The target was GTP-dependent dephospho-CoA kinase from unclassified Aenigmarchaeota.

Target sequence: MILNRTYKLPEELRDEFRKPYGKLYTNPDDIKSQLKGKKVVCVGDVISANTLKAGIEPDIIVFDLKKHRKEVDGKTRRLLENFTGRIIKVENPSGMITKEFWEAVKNSLKSDEPVKIIVEGEEDLAVTPFIMEGDCDTVILYGLMDKGFVLVNINKDIKEKVRKLLERMN

Starting minibinder sequence: NEEERLRGRIFYFIVALQDPLDDGQEDRAEEVFEEKAEENNTEEFREAFLREVRSMMEEAEEEGDEEEEEQLAFIRELLRRFLRRQ

Backbone model:
């Protein structure tokens, strides 16, 4: 299977992609010990901001400038803009995982310095390429609903689950 | 670089203090501050903290955001209280 290609999410699969890939949490302080020694990826502006405020320094943050600018308060935006790291800008239209987006994910995981992936479009599908390209030394934090976030530990079972979902995409 | 990372961490810390202050929880903000200041009780931390607060206060003044200015003045006072207790 060629992973690094453009995917289009069929509408009937949106609910499958919204199911959590890990355990739900509400407070980043509760998972600090699980991040020790790991590469930390935050997908979404709220979880990225809350992780930073908790004193956790992610290796990679991913957020969308256009879709969240009206719902994101000014402090959250300033906090994310202040994140010091190498900037990768990509386009990812709604309902897609573009080849360009997948390449950005791969490059970010190989970086020795913090990375900020700024998405024009939608960033929430970024969890799946991070699962597929990452390993057991990577932890993914992403927002789910308004009340919490999901912590994903990458293993063979979750990679197989995601692989099967990707095979059902166009 | 290391200096930019320190400045960033200080900014994140100041923003984290604003959360309880937005809710009127001054005692909680002071508690959070003291924990961090004890962990980072160095001249470098103190200088970076004051520099960042001053910079944020100047921006708030230029934007006419009096609430932000008052909040930052309280945050600056938290450092002064901490230093007096040493």
């Amino acid at each position: 299977m060629i992973l690094n290609r453009t995917y289009k999410l069929p509408e009937e699969l949106r609910d499958e992609f919204r199911k959590p890939y890990g355990k739900l949490y509400t407070n980043p302080d509760d998972i600090k010990s699980q991040l020790k020694g790991k590469k930390v990826v935050c997908v979404g502006d709220v979880i990225s901001a809350n992780t930073l405020k908790a004193g956790i320094e992610p290796d990679i943050i991913v957020f969308d400038l256009k879709k969240h600018r009206k719902e994101v308060d000014g402090k959250t935006r300033r906090l994310l803009e202040n994140f010091t790291g190498r900037i990768i800008k990509v386009e990812n239209p709604s309902g897609m995982i573009t080849k360009e987006f997948w390449e950005a994910v791969k490059n970010s995981l190989k970086s020795d310095e913090p990375v900020k992936i700024i998405v024009e479009g939608e960033e929430d599908l970024a969890v799946t390429p991070f699962i597929m390209e990452g390993d057991c030394d990577t932890v993914i934090l992403y927002g789910l609903m308004d009340k919490g976030f999901v912590l994903v530990n990458i293993n063979k079972d979750i990679k197989e689950k995601v692989r099967k979902l990707l095979e059902r995409m166009n | 670089n290391e200096e930019e990372r320190l400045r960033g961490r200080i900014f994140y810390f100041i923003v984290a203090l604003q959360d309880p202050l937005d809710d009127g929880q001054e005692d909680r903000a002071e508690e959070v501050f003291e924990e961090k200041a004890e962990e980072n009780n160095t001249e470098e931390f103190r200088e970076a903290f004051l520099r960042e607060v001053r910079s944020m206060m100047e921006e708030a003044e230029e934007e006419g955001d009096e609430e932000e200015e008052e909040q930052l003045a309280f945050i600056r006072e938290l450092l002064r209280r901490f230093l007096r207790r040493q």

All structures and outcomes described here were computed, with each design judged at its predicted interface, and none was measured.

The first variant, Q18M+D19H, reduced predicted target engagement relative to the starting design. Both replacements lay in the binder's first helix, and together they removed a polar amide and a negative charge. Neither design could be placed on the target with confidence, so contacts could not explain the difference. The start remained the running best.

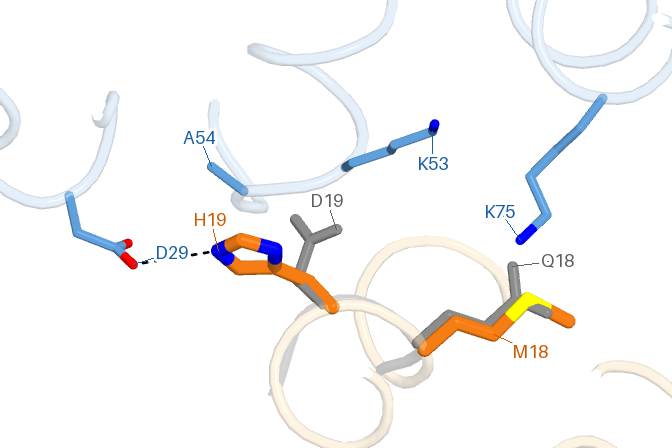
Q18M+D19H with target D29, K53, A54 and K75, the old binder laid onto the new pose, with old side chains in gray, new ones in orange and target residues in blue. These views use one predicted model apiece and draw its polar contacts as dashes; the text counts only contacts that most of the models share.

The predicted effect of A16W+E68Q on binding was detrimental. This variant added a bulky ring to helix 1 and removed a charge from helix 4. It too lacked a reliable pose, leaving no way to divide the blame, and both replacements were dropped.

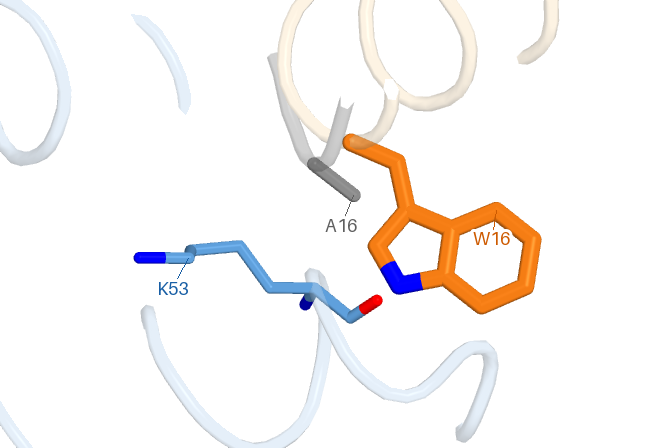
A16W with target K53.

The computed outcome of Y12A for engagement of the target was an improvement. The binder now took up a confident pose, in which A12 on helix 1 rested against target L52. The tyrosine had probably been too large to let the helix settle onto this surface, whereas a methyl group fitted. This variant became the running best.

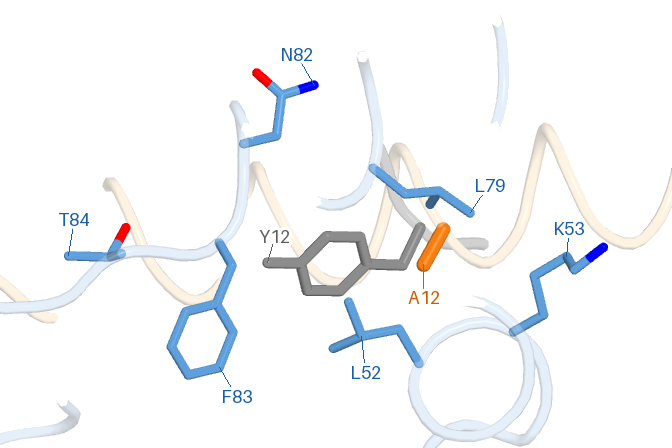
Y12A with target L52, K53, L79, N82, F83 and T84.

With K36F, modelled engagement was comparable to the running best. The binder's K36, on helix 2, had formed a salt bridge with target D29 and a hydrogen bond to the backbone of target A54, but it also sat near the like charge of target K32. Phenylalanine made no lasting contact. Losing the attractions and the repulsion together may have balanced out, and K36 stayed.

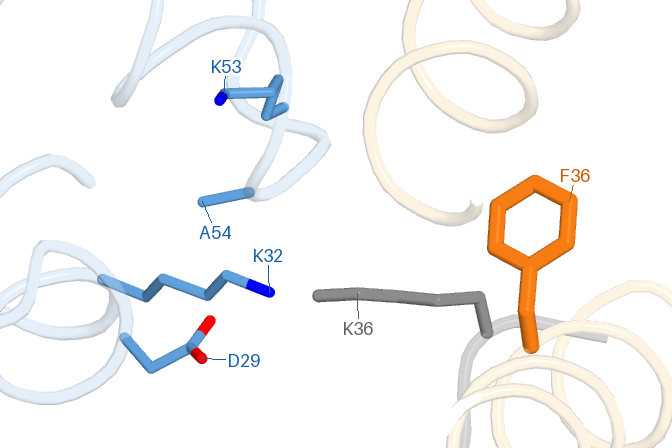
K36F with target D29, K32, K53 and A54.

The expected effect of F11T on binding was neutral. On helix 1, F11 had lain against target R78, L79 and N82, and threonine kept those contacts while adding a hydrogen bond to N82. Elsewhere, hydrogen bonds appeared between the binder's E4 backbone and target T84, and between binder K36 and the backbone of target K53. Binder M56 met target R78, and K36 was no longer close to target K32. These apparent gains may only have offset the loss of the ring's broad surface, and F11 was retained.

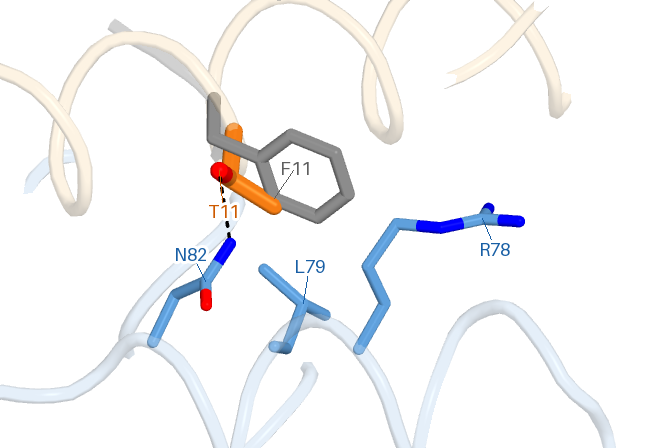
F11T with target R78, L79 and N82.

The outcome of F11W was a predicted loss of engagement. Tryptophan still reached target R78 and N82 but no longer L79, and binder V15 lost its contact with target K75. Binder E68 gained a salt bridge to target R78, and K36 changed contacts as in the previous variant, without making up the difference. The larger ring seemed to disturb the seating of helix 1, and it was not kept.

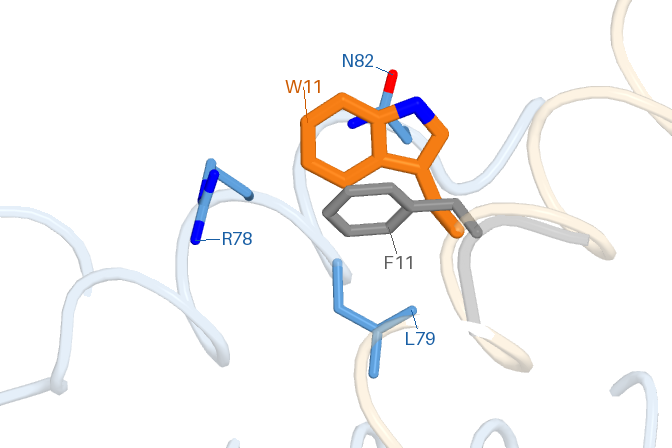
F11W with target R78, L79 and N82.

D19W sharply reduced computed engagement relative to the running best. The binder's D19, on helix 1, had formed a salt bridge with target K53, and with tryptophan there the binder had no dependable placement. Loss of the charge pair, the added bulk or both could have been responsible. D19 stayed.

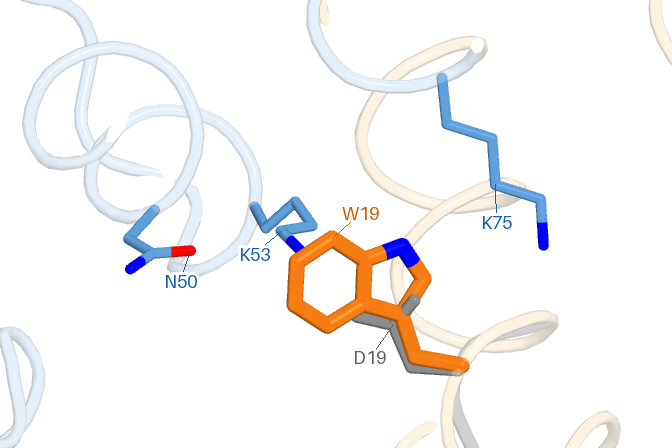
D19W with target N50, K53 and K75, the variant laid onto the earlier design's pose.

The modelled effect of F11E+E68Q on binding was strongly detrimental. Binder F11 had covered target R78, L79 and N82, while binder E68 had only grazed R78. After the replacements, the pose became uncertain. A carboxylate beside the hydrophobic L79 was a plausible cause, since burying a charge is costly, but neither replacement was tested alone. Both were discarded.

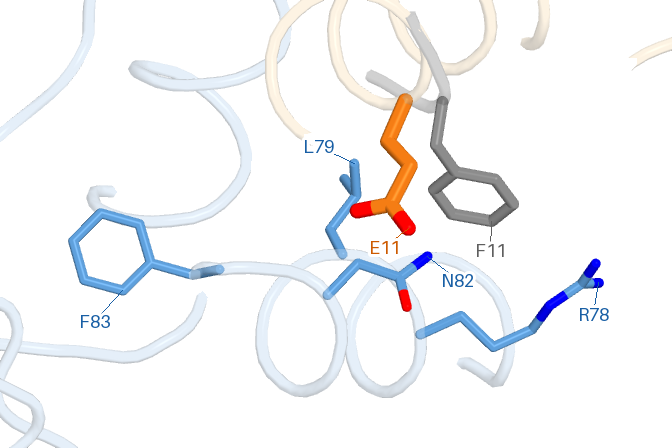
F11E with target R78, L79, N82 and F83, the variant laid onto the earlier design's pose.

For F11Y+D27A, the predicted outcome was an improvement in engagement. Y11 lay against target R78 and L79, giving up the contact with N82, while position 27 on helix 2 had no stable target contact before or after. Binder Q18 gained a hydrogen bond to target K75, and binder E59 gained a salt bridge to target R78. Binder E68 also took over from binder D22 as the salt-bridge partner of K75. Tyrosine keeps an aromatic face and adds a polar tip, which may suit this charged neighborhood, although its contribution could not be separated from that of D27A. Both replacements joined Y12A in the running best.

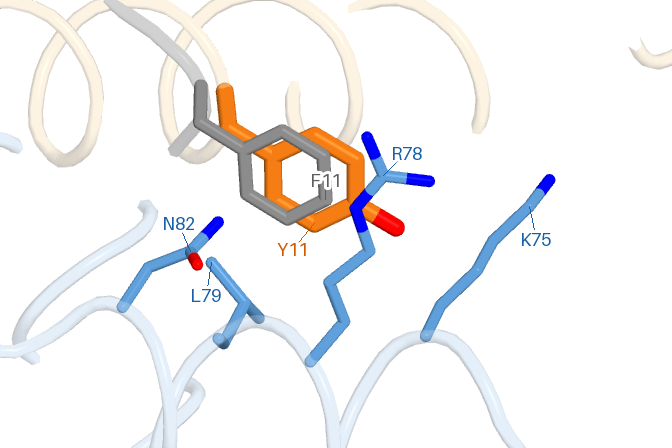
F11Y with target K75, R78, L79 and N82.

G8A improved modelled engagement relative to the running best. Glycine at this point on helix 1 had only brushed target N82, whereas alanine sat against it. The added methyl group probably filled a small gap, and alanine's greater preference for helices may also have helped. G8A was carried forward.

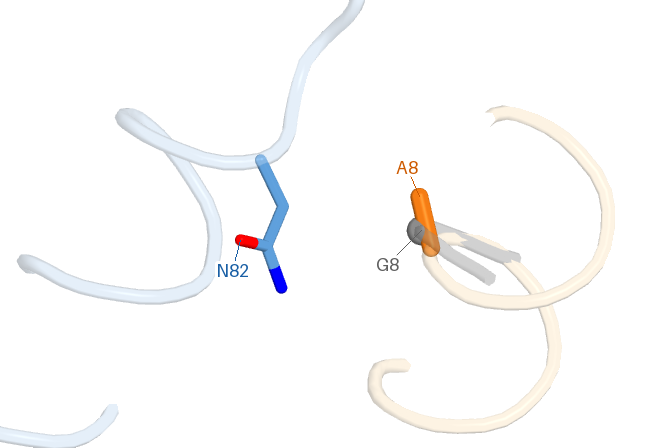
G8A with target N82.

The computed effect of P20L+E43P on binding was favorable. Neither position, on helices 1 and 3 respectively, held a consistent target contact before or after. Binder K36 lost both its proximity to target K32 and its hydrogen bond to the backbone of target A54, so the contacts gave no clear explanation. Proline tends to disrupt a helix except near its beginning, so removing one late in helix 1 and adding one early in helix 3 might have suited the fold. The pair entered the running best together.

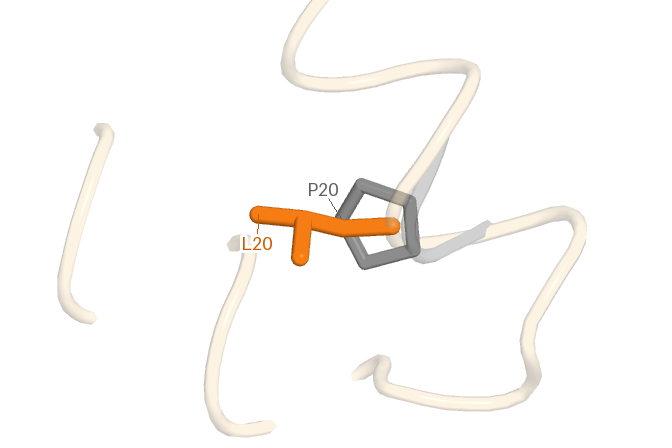
P20L, with no target residue near enough to be drawn.

The expected outcome of T42S for engagement was no change. This binder loop position made no persistent contact with the target as either threonine or serine. Binder A12, whose contact with target L52 had by then become slight, settled against it again without evident benefit. T42 was retained.

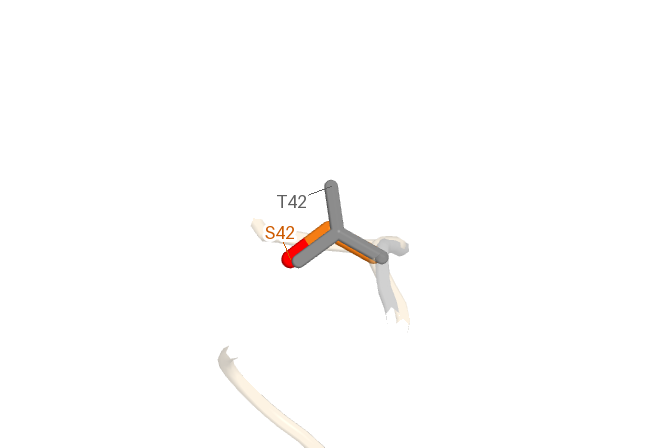
T42S, with no target residue close enough to show.

With A16G+E35K, predicted engagement was comparable to the running best. On helix 1, A16 had rested against target K53, which glycine hardly reached. Position 35 on helix 2 had no steady partner on the target in either form. Binder A12 made fuller contact with target L52, and binder R28 formed a salt bridge with target D29, perhaps compensating for the missing methyl group. Neither replacement was kept.

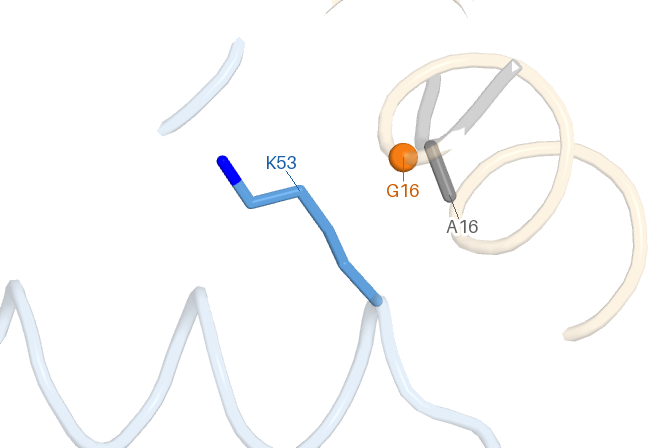
A16G with target K53.

The modelled effect of Q25R+E58R on binding was neutral. Position 25 lay in a binder loop and position 58 on helix 3, and neither engaged the target consistently with its old or new side chain. That probably explained why the shift toward positive charge was tolerated. The running best was unchanged.

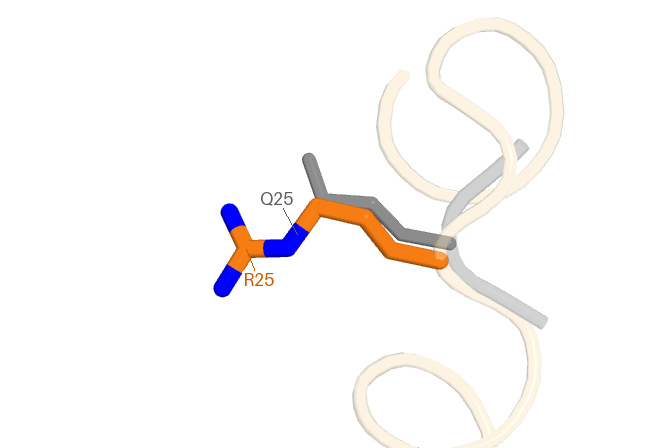
Q25R, with no target residue within drawing range.

For Q18E+E67Q, the computed outcome was no change in engagement. On helix 1, the hydrogen bond from Q18 to target K75 became a salt bridge from E18, while position 67 on helix 4 remained without a stable contact. Because K75 was already paired with binder E68, another acid may have had little to add. The variant was not adopted.

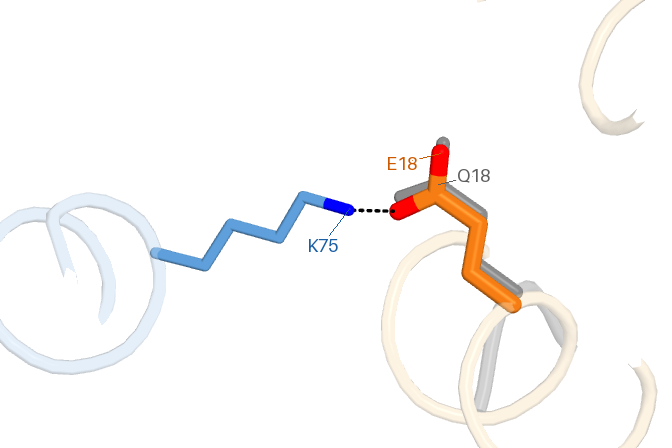
Q18E with target K75.

A12M greatly reduced predicted engagement relative to the running best. Binder A12 had lightly touched target L52, K53 and L79, and with methionine the binder could no longer be placed reliably. Those light contacts apparently did not mean there was room for a longer side chain, even a flexible one. A12 stayed.

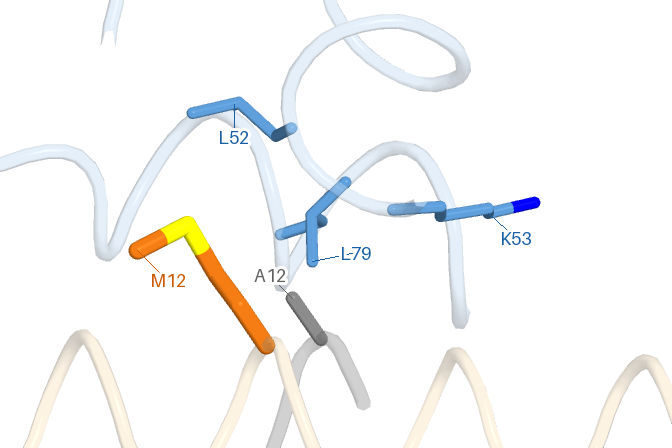
A12M with target L52, K53 and L79.

The expected effect of A12F on binding was strongly detrimental. With a ring in place of the methyl group facing target L52, K53 and L79, the pose was again uncertain. Phenylalanine, methionine and the original tyrosine all shared this result, which pointed to size, more than polarity, as the obstacle at position 12. Alanine was retained.

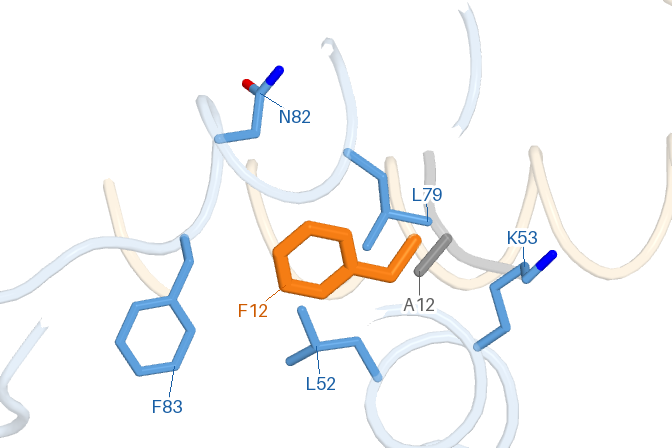
A12F with target L52, K53, L79, N82 and F83.

The best design overall carried G8A+F11Y+Y12A+P20L+D27A+E43P. It had a confidently modelled interface and was predicted to engage the target far better than the start.

Final sequence: NEEERLRARIYAFIVALQDLLDDGQEARAEEVFEEKAEENNTPEFREAFLREVRSMMEEAEEEGDEEEEEQLAFIRELLRRFLRRQ

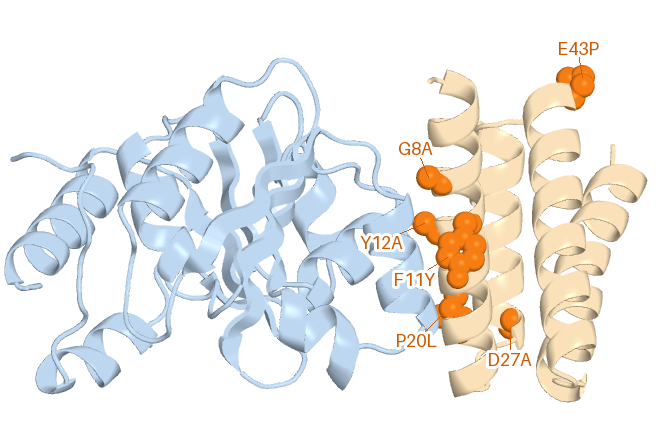
The whole final complex, with the target in pale blue, the binder in pale orange and the side chains that differ from the start as orange spheres.

Taken together, the predictions favored a binder whose first helix lay close against the target, with small side chains where it approached most tightly. Alanine at binder position 12, facing target L52, K53 and L79, was the clearest preference, and alanine also did better than glycine at position 8, against target N82. Binder V15 and A16 supplied nonpolar contact with target K53, and V15 also reached K75. Position 11 favored an uncharged side chain that touched both target R78 and L79. Tyrosine served in the best design, though it arrived with D27A, and phenylalanine and threonine performed about equally.

Around this core, the predictions favored acidic or polar partners for the target's basic residues: binder D19 for K53, binder Q18 and E68 for K75, and binder E59 for R78. Binder R9 supplied the opposite charge for target E57, although R9, V15 and E59 were never varied. The changes to avoid were bulk at position 12, tryptophan at position 11 or 19 and, less certainly, glutamate at 11, tryptophan at 16 or loss of the acid at 68, which were tested only in pairs. An extra hydrogen bond or salt bridge did not reliably improve predicted binding, and the close fit of helix 1 appeared to matter more.